Mutating a minibinder against the QdtA cupin domain

The target was the sugar 3,4-ketoisomerase QdtA cupin domain-containing protein.

Target sequence: MIEGVNLVNLKQIPDDRGKIMHMLRCDEDHFEKFGEIYFSVVYPEVIKGWHLHKKMVLNYAVPVGMIKLVLYDERDGSSTKGKLMELFIGENNYCLVQF

Starting binder: QLPKDNRILVAAPPVPPGSSEEEEERASRLMRRLLGEALRLRGDDDDDSDVSYRRPGASRDNPAVVVEVKQPRQ

All structures and binding outcomes here came from computed predictions of the interface, with nothing measured.

1. The first candidate carried Pro3Met/Asp5Glu/Leu30Val/Gln71Glu. Pro3 and Asp5 had no stable contacts, Leu30 lay against target Ile47, and Gln71 hydrogen-bonded to the target backbone at His30, Glu32, Lys33 and Val57. Predicted binding was essentially unchanged, so the starting design remained the parent. Val30 still reached Ile47, and Glu71 exchanged the His30 bond for bonds to target Asn59 and Gln98, perhaps an even trade.

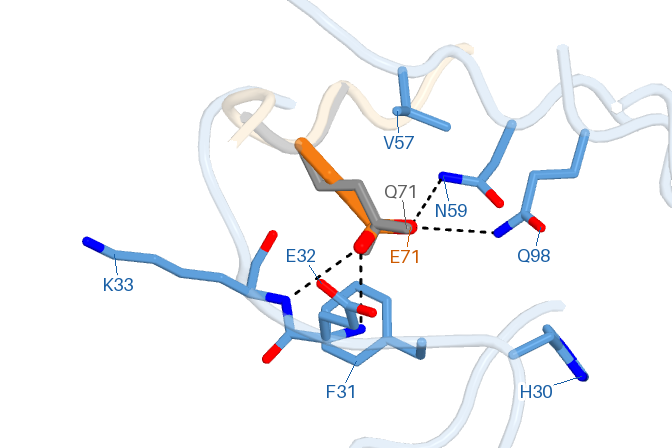
Gln71Glu near target Glu32, Lys33, Asn59 and Gln98, with the old side chain gray, the new one orange and target residues blue. These views use one predicted model apiece and draw its polar contacts as dashes; a bond that most other predictions lack is treated as absent in the text.

2. In Ala11Pro/Ser59Tyr/Glu68Arg/Arg73Lys, Ala11 and Ser59 had only grazed the target. Glu68, in the binder's second strand, had contacted target Tyr38, Ser40 and Tyr60, and Arg73 target Lys55 through Val57. The candidate came out behind in the prediction. No reliable pose emerged, leaving the cause open, though a strand proline and a charge reversal were both plausible suspects.

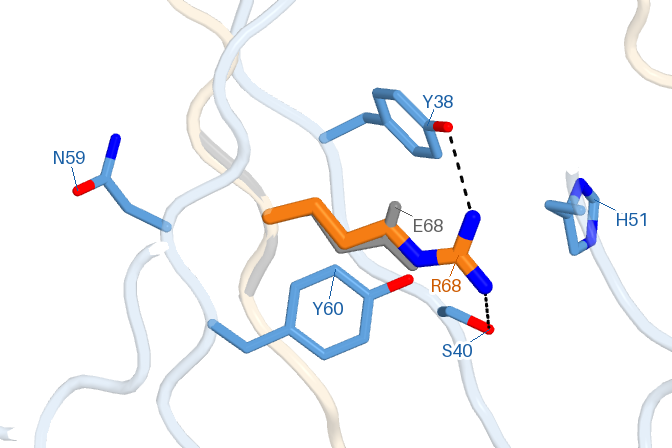
Glu68Arg with target Tyr38, Ser40 and Tyr60.

3. Next came Ala11Val/Leu39Phe/Asp47Asn/Val65Ile. Ala11 and Asp47 were marginal contacts, helix residue Leu39 touched target Tyr72 and Glu74, and Val65 paired with target Val64. The prediction stayed level and the parent was kept. Phe39 and Ile65 retained the same partners, while Val11 formed a backbone bond with target Lys68 and touched Val70, to no evident benefit.

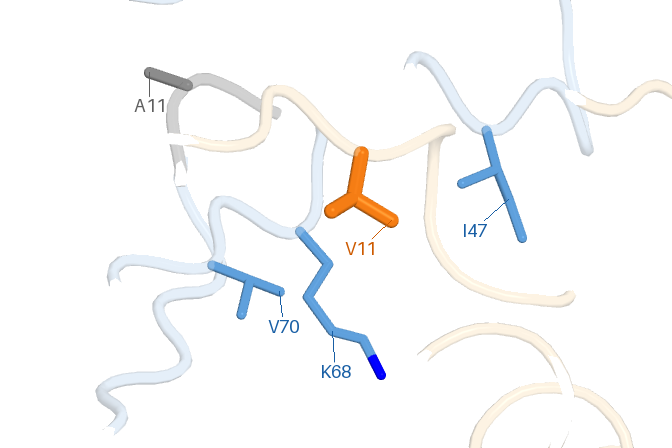
Ala11Val with target Lys68 and Val70, the old binder overlaid on the new pose.

4. Ser52Asp changed a loop residue that had brushed target Ile47, Lys48 and Gly49. It brought neither a predicted gain nor a loss and was set aside. Asp52 hydrogen-bonded to the backbone of target Gly49, which apparently counted for little alone.

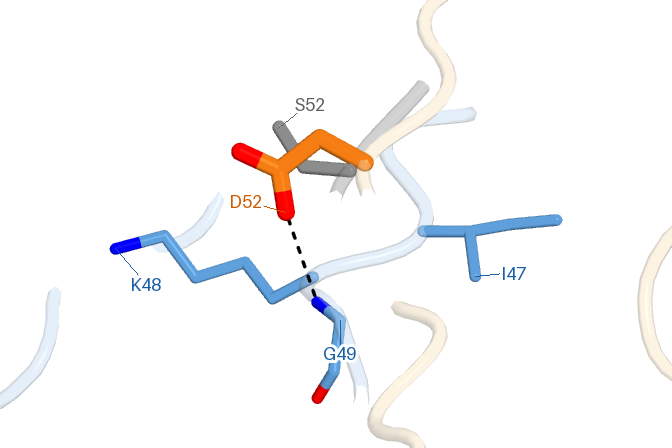
Ser52Asp beside target Ile47, Lys48 and Gly49.

5. Arg7Phe/Asp46Tyr/Tyr53Phe/Arg60Ser altered the binder's loops. Arg7 had no regular partner, Asp46 met target His53 and Lys54, Tyr53 paired with target Ile47, and Arg60 rested on target Tyr43. The candidate was predicted to bind more weakly. Without a trustworthy pose, the loss could not be traced to any contact.

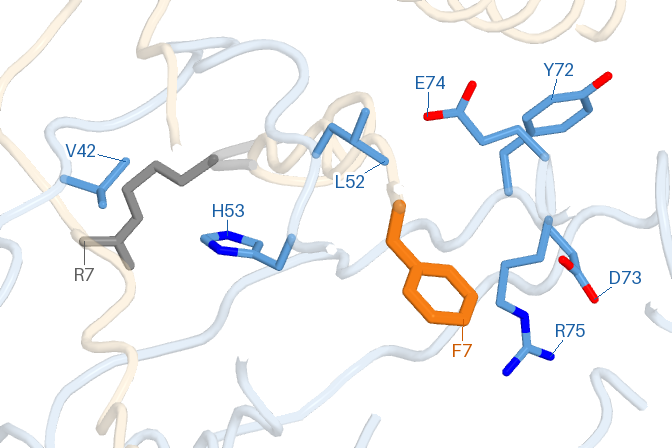
Arg7Phe overlaid on the parent's pose, with target Leu52, Glu74 and Arg75.

6. Ala12Ser changed a first-strand residue that had no lasting target contact. Predicted binding held steady, and so did the parent. Ser12 touched target Ile47 and bonded to the Lys68 backbone, while binder Leu39 lost target Glu74, possibly offsetting this.

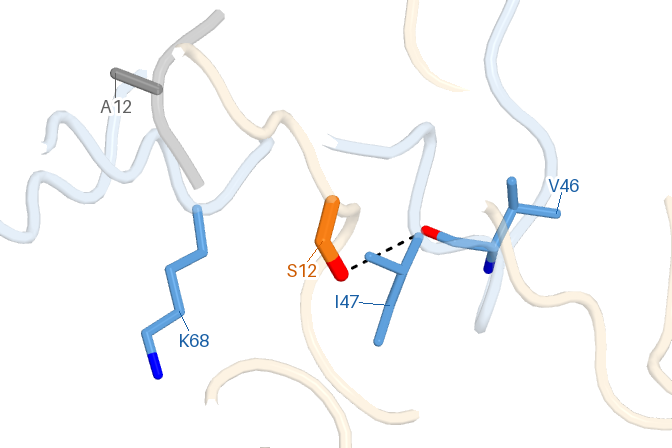
Ala12Ser with target Ile47 and Lys68, the old binder overlaid on the new pose.

7. In Asn6Leu/Ala12Ile/Leu34Trp/Glu68Leu, the first two positions had lacked stable contacts. Leu34 had touched target Ile47, and Glu68 target Tyr38, Ser40 and Tyr60. The candidate tied with the parent in the prediction and was not kept. Leu6 reached target Phe99 and Trp34 spread across target Ile47 through Trp50. Leu68 gave up the Ser40 bond but still lay against both tyrosines, suggesting that an acid was not essential there.

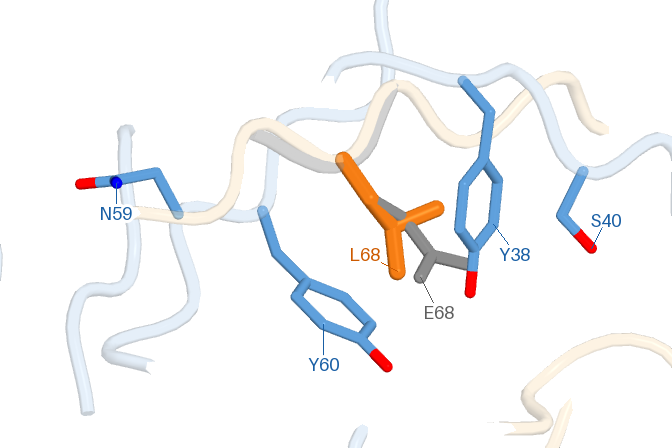
Glu68Leu with target Tyr38, Ser40 and Tyr60.

8. Pro13Val replaced a first-strand proline that had no consistent contact with the target. It was predicted to boost binding greatly, and this candidate became the parent. Val13 packed against target Ile47 and formed a backbone bond with Lys68. Further along the chain, binder Asn6 gained backbone bonds to target Lys54 and Met56, and binder Arg7 to target Arg75, although binder Asp46 lost its hold.

Proline lacks the backbone NH used in sheet pairing, whereas valine favors strands, so the mutation probably let this whole segment settle along the target. Positions 11 and 12 had each bonded to target Lys68 without a predicted gain, suggesting that the strand's alignment mattered more than that one bond.

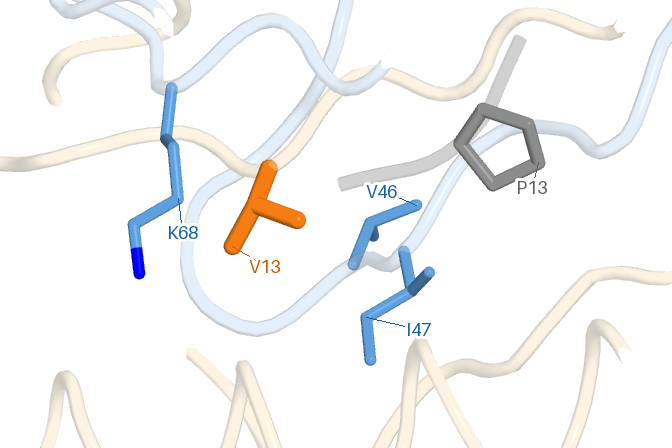
Pro13Val with target Val46, Ile47 and Lys68, the old binder overlaid on the new pose.

9. Arg73Leu changed a residue near the C-terminus that paired with the target Lys55 backbone and leaned on Lys55 and Met56. The prediction hardly moved, and the parent stayed. Leu73 preserved those contacts, which evidently did not need a positive charge.

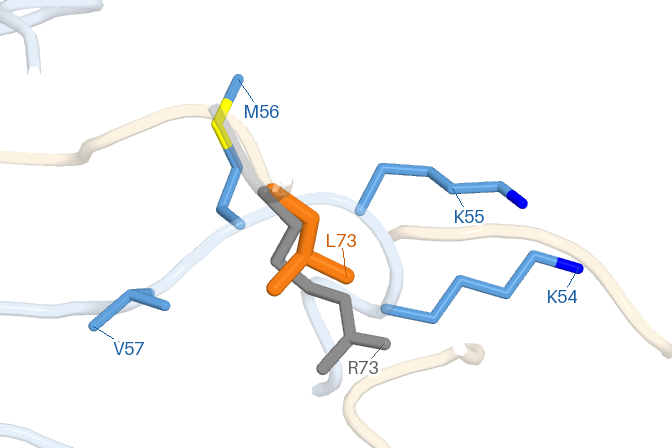
Arg73Leu beside target Lys55 and Met56.

10. This candidate combined Asp5Glu/Ala27Leu/Ser52Asp/Lys70Leu. In the parent, Asp5 touched target Lys54, Ala27 skimmed target Ile47, and Ser52 bonded to target Gly49. Lys70 lay among target Glu36, Tyr38, Met56 and Leu58, hydrogen-bonding to Tyr38 and His53. The combination was predicted to bind more tightly, and all four mutations entered the new parent.

Glu5 formed a salt bridge with target Lys54, Leu27 packed against target Ile47 and Lys68, and Asp52 added a bond to target His51. Leu70 lost the side-chain hydrogen bonds but kept the backbone pairing and most of the packing, plausibly suiting that largely nonpolar patch. No single mutation could be credited, and Asp5Glu and Ser52Asp had both appeared in neutral candidates on the original parent.

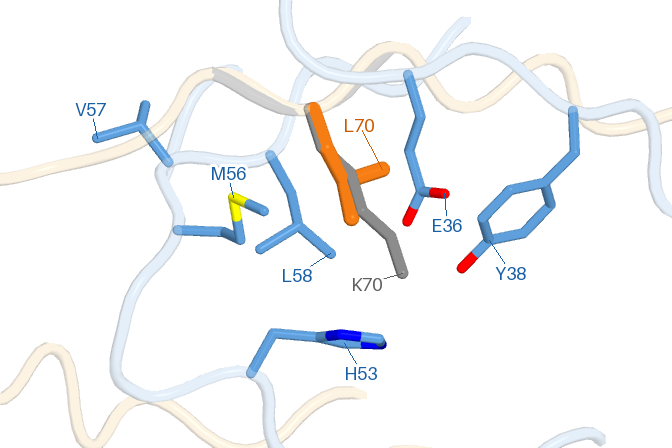
Lys70Leu among target Glu36, Tyr38, His53, Met56 and Leu58.

11. Glu5Lys/Ala11Met/Ala12Leu/Leu34Tyr followed. Glu5 had bridged to target Lys54, Ala11 and Ala12 had paired with target Val70 and Lys48 respectively, and Leu34 had made only glancing contact. The result was a large predicted loss. Lys5 forfeited the salt bridge and put like charges near each other. Met11 and Leu12 kept their backbone bonds and touched more target residues, but their bulk may have strained the strand's fit.

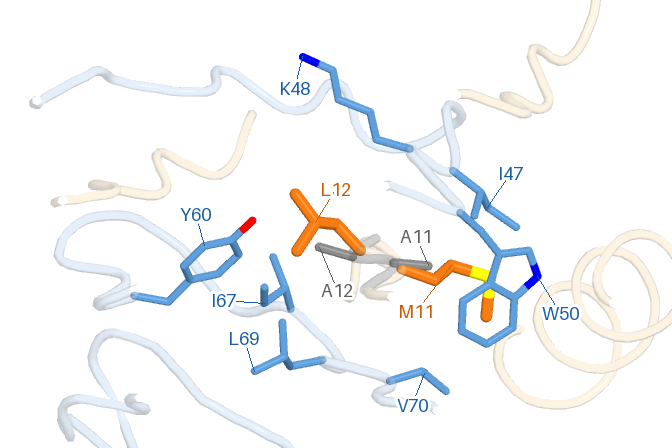
Ala11Met/Ala12Leu with target Ile47, Lys48, Trp50, Tyr60, Ile67 and Val70.

12. For Leu9Met/Ala12Met/Leu27Tyr/Val65Ile, the parent's Leu9 sat against target Trp50, Leu52, Tyr72 and Glu74. Ala12 paired with target Lys48, Leu27 touched target Ile47 and Lys68, and Val65 paired with target Val64. Together the mutations were predicted to diminish binding. Met9 lost Leu52 and Glu74, Tyr27 lost Lys68, and the binder's Glu5 salt bridge broke. Met12 pushed toward target Tyr60 and Ile67, again possibly crowding the strand.

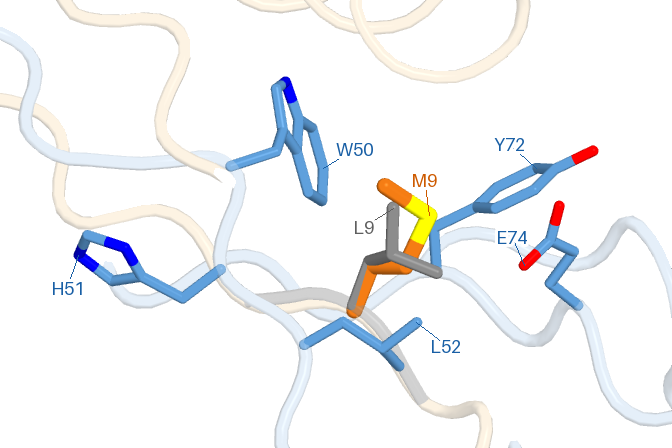
Leu9Met with target Trp50, Leu52, Tyr72 and Glu74.

13. Glu24Asp/Leu30Val/Leu34Lys/Arg42Val targeted the helix and the loop after it. Glu24 and Leu34 had been peripheral, Leu30 had touched target Ile47, and Arg42 had bonded to the target Trp50 backbone and contacted Leu52. This candidate fell behind the parent in the prediction. Val42 kept Leu52 but had no side-chain donor for the hydrogen bond, and the binder's Glu5 bridge disappeared. A new salt bridge from Asp24 to target Lys68 apparently did not compensate.

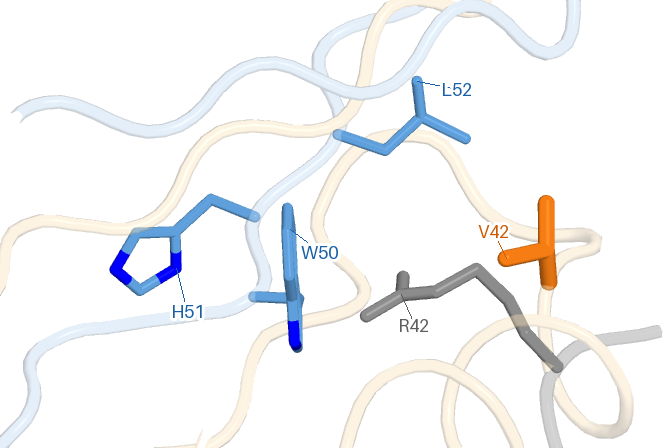
Arg42Val beside target Trp50, His51 and Leu52.

14. In Leu2Glu/Ala12Gln/Ser59Val/Pro72Val, Leu2 had grazed target Arg75, Ala12 and Ser59 had made backbone bonds to target Lys48 and Glu45 respectively, and Pro72 had rested on target Lys33, Gly35 and Met56. The candidate was predicted to bind far more weakly. Val59 lost its backbone bond, and Gln12 brought a larger, polar group against target Tyr60 and Ile67. Either could have outweighed Val72's new backbone bond to Lys33.

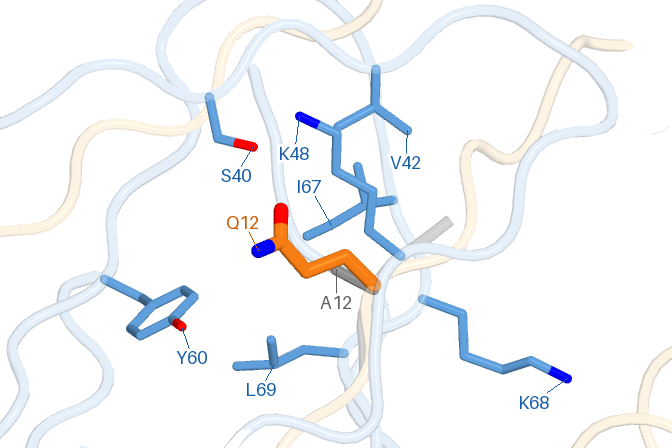
Ala12Gln with target Lys48, Tyr60 and Ile67.

15. Leu35Ile/Tyr53Arg/Val65Phe/Pro72Glu changed Leu35, which lay on target Trp50 and Tyr72, and Tyr53, which paired with target Ile47. Val65 had met target Val64, and Pro72 target Lys33, Gly35 and Met56. The prediction put this candidate far behind. Ile35 lost Tyr72, Arg53 lost the Ile47 pairing, and binder Met31 and Arg42 lost their bonds to target Trp50. That loosening probably mattered more than Phe65 reaching target Val41 or Glu72 bridging to Lys33.

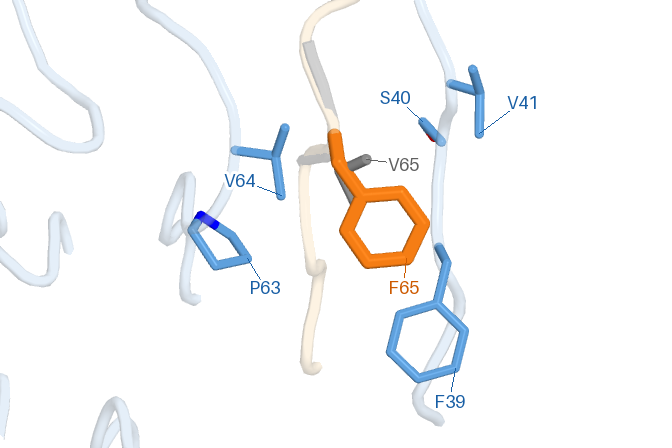
Val65Phe with target Val41 and Val64.

16. With Leu2Gln/Leu35Arg/Tyr53Arg/Val69Glu, the first three positions started with the contacts described above, while Val69 sat among target Met23, Leu24, Phe34 and Ile37. A large predicted loss followed. Arg35 left target Trp50 and Tyr72, and Arg53 again failed to pair with target Ile47. Glu69 hydrogen-bonded to target Asn59 but lost Met23 and placed a charge in a hydrophobic pocket, which was likely costly.

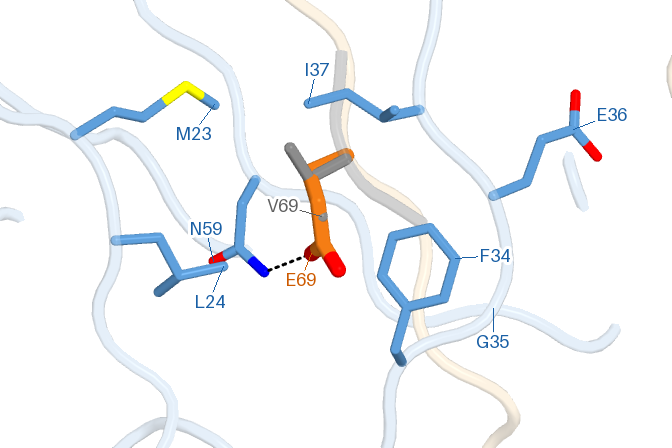
Val69Glu among target Met23, Leu24, Phe34, Ile37 and Asn59.

17. Pro14Ala/Leu35Val/Arg54Lys/Val69Ile altered Pro14, which lay along target Val42, Tyr43 and Pro44, and Arg54, which bridged to target Glu45. Leu35 had covered target Trp50 and Tyr72, and Val69 had occupied the hydrophobic pocket. The set was predicted to diminish binding sharply. Ala14, Val35 and Ile69 kept their partners, but the salt bridges at binder positions 54 and 5 vanished, and binder Leu9 lost target Leu52 and Tyr72. The contacts only partly explained so large a drop.

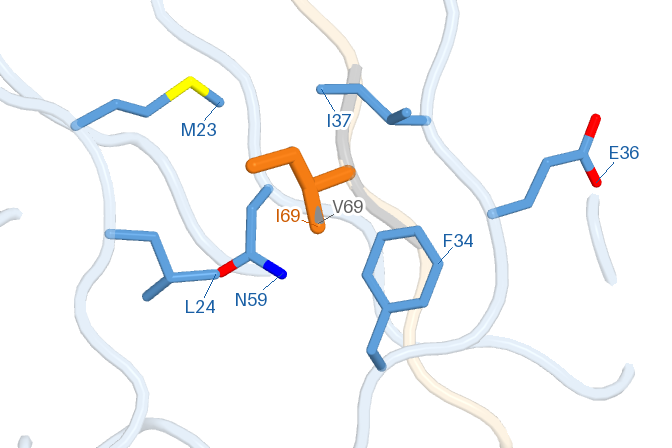
Val69Ile among target Met23, Leu24, Phe34 and Ile37.

The best design was candidate 10, carrying Asp5Glu/Pro13Val/Ala27Leu/Ser52Asp/Lys70Leu. It came out far ahead of the start in the prediction, with a confidently modelled interface.

Final binder: QLPKENRILVAAVPVPPGSSEEEEERLSRLMRRLLGEALRLRGDDDDDSDVDYRRPGASRDNPAVVVEVLQPRQ

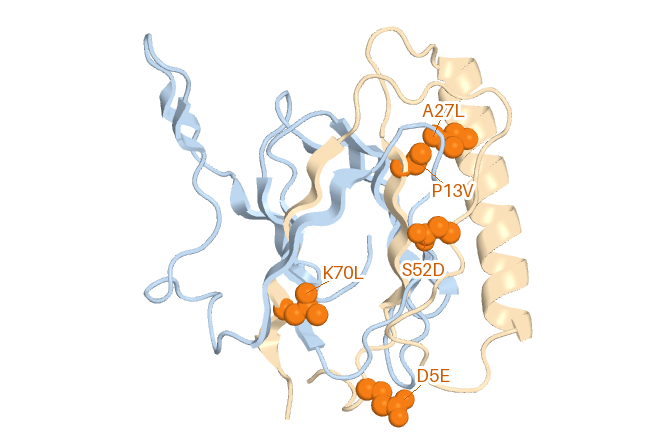
The final complex, with the target pale blue, the binder pale orange and the mutated side chains as orange spheres.

The predictions favored a binder that paired backbone to backbone with this target through both strands, roughly positions 8–14 and 64–72. The clearest preference was for valine over proline at 13. With that strand in place, small Ala12 looked safest, as every larger replacement belonged to a losing candidate.

Nonpolar side chains were favored at binder Leu9 and Leu35 against target Trp50 and Tyr72, Leu27 against target Ile47, Val69 in the target's Met23/Leu24/Phe34/Ile37 pocket, and Leu70 beside target Met56 and Leu58. Around them, the best model used Glu5 opposite target Lys54, Arg54 opposite target Glu45, and Arg42 and Tyr53 holding the target backbone. Position 73 accepted either arginine or leucine.

The predictions argued against a charge at 69, a positive residue at 5 or 53, replacing Leu35, and adding bulk merely to gain contacts. Those warnings came from combined mutations, so they were less certain than the preference at 13.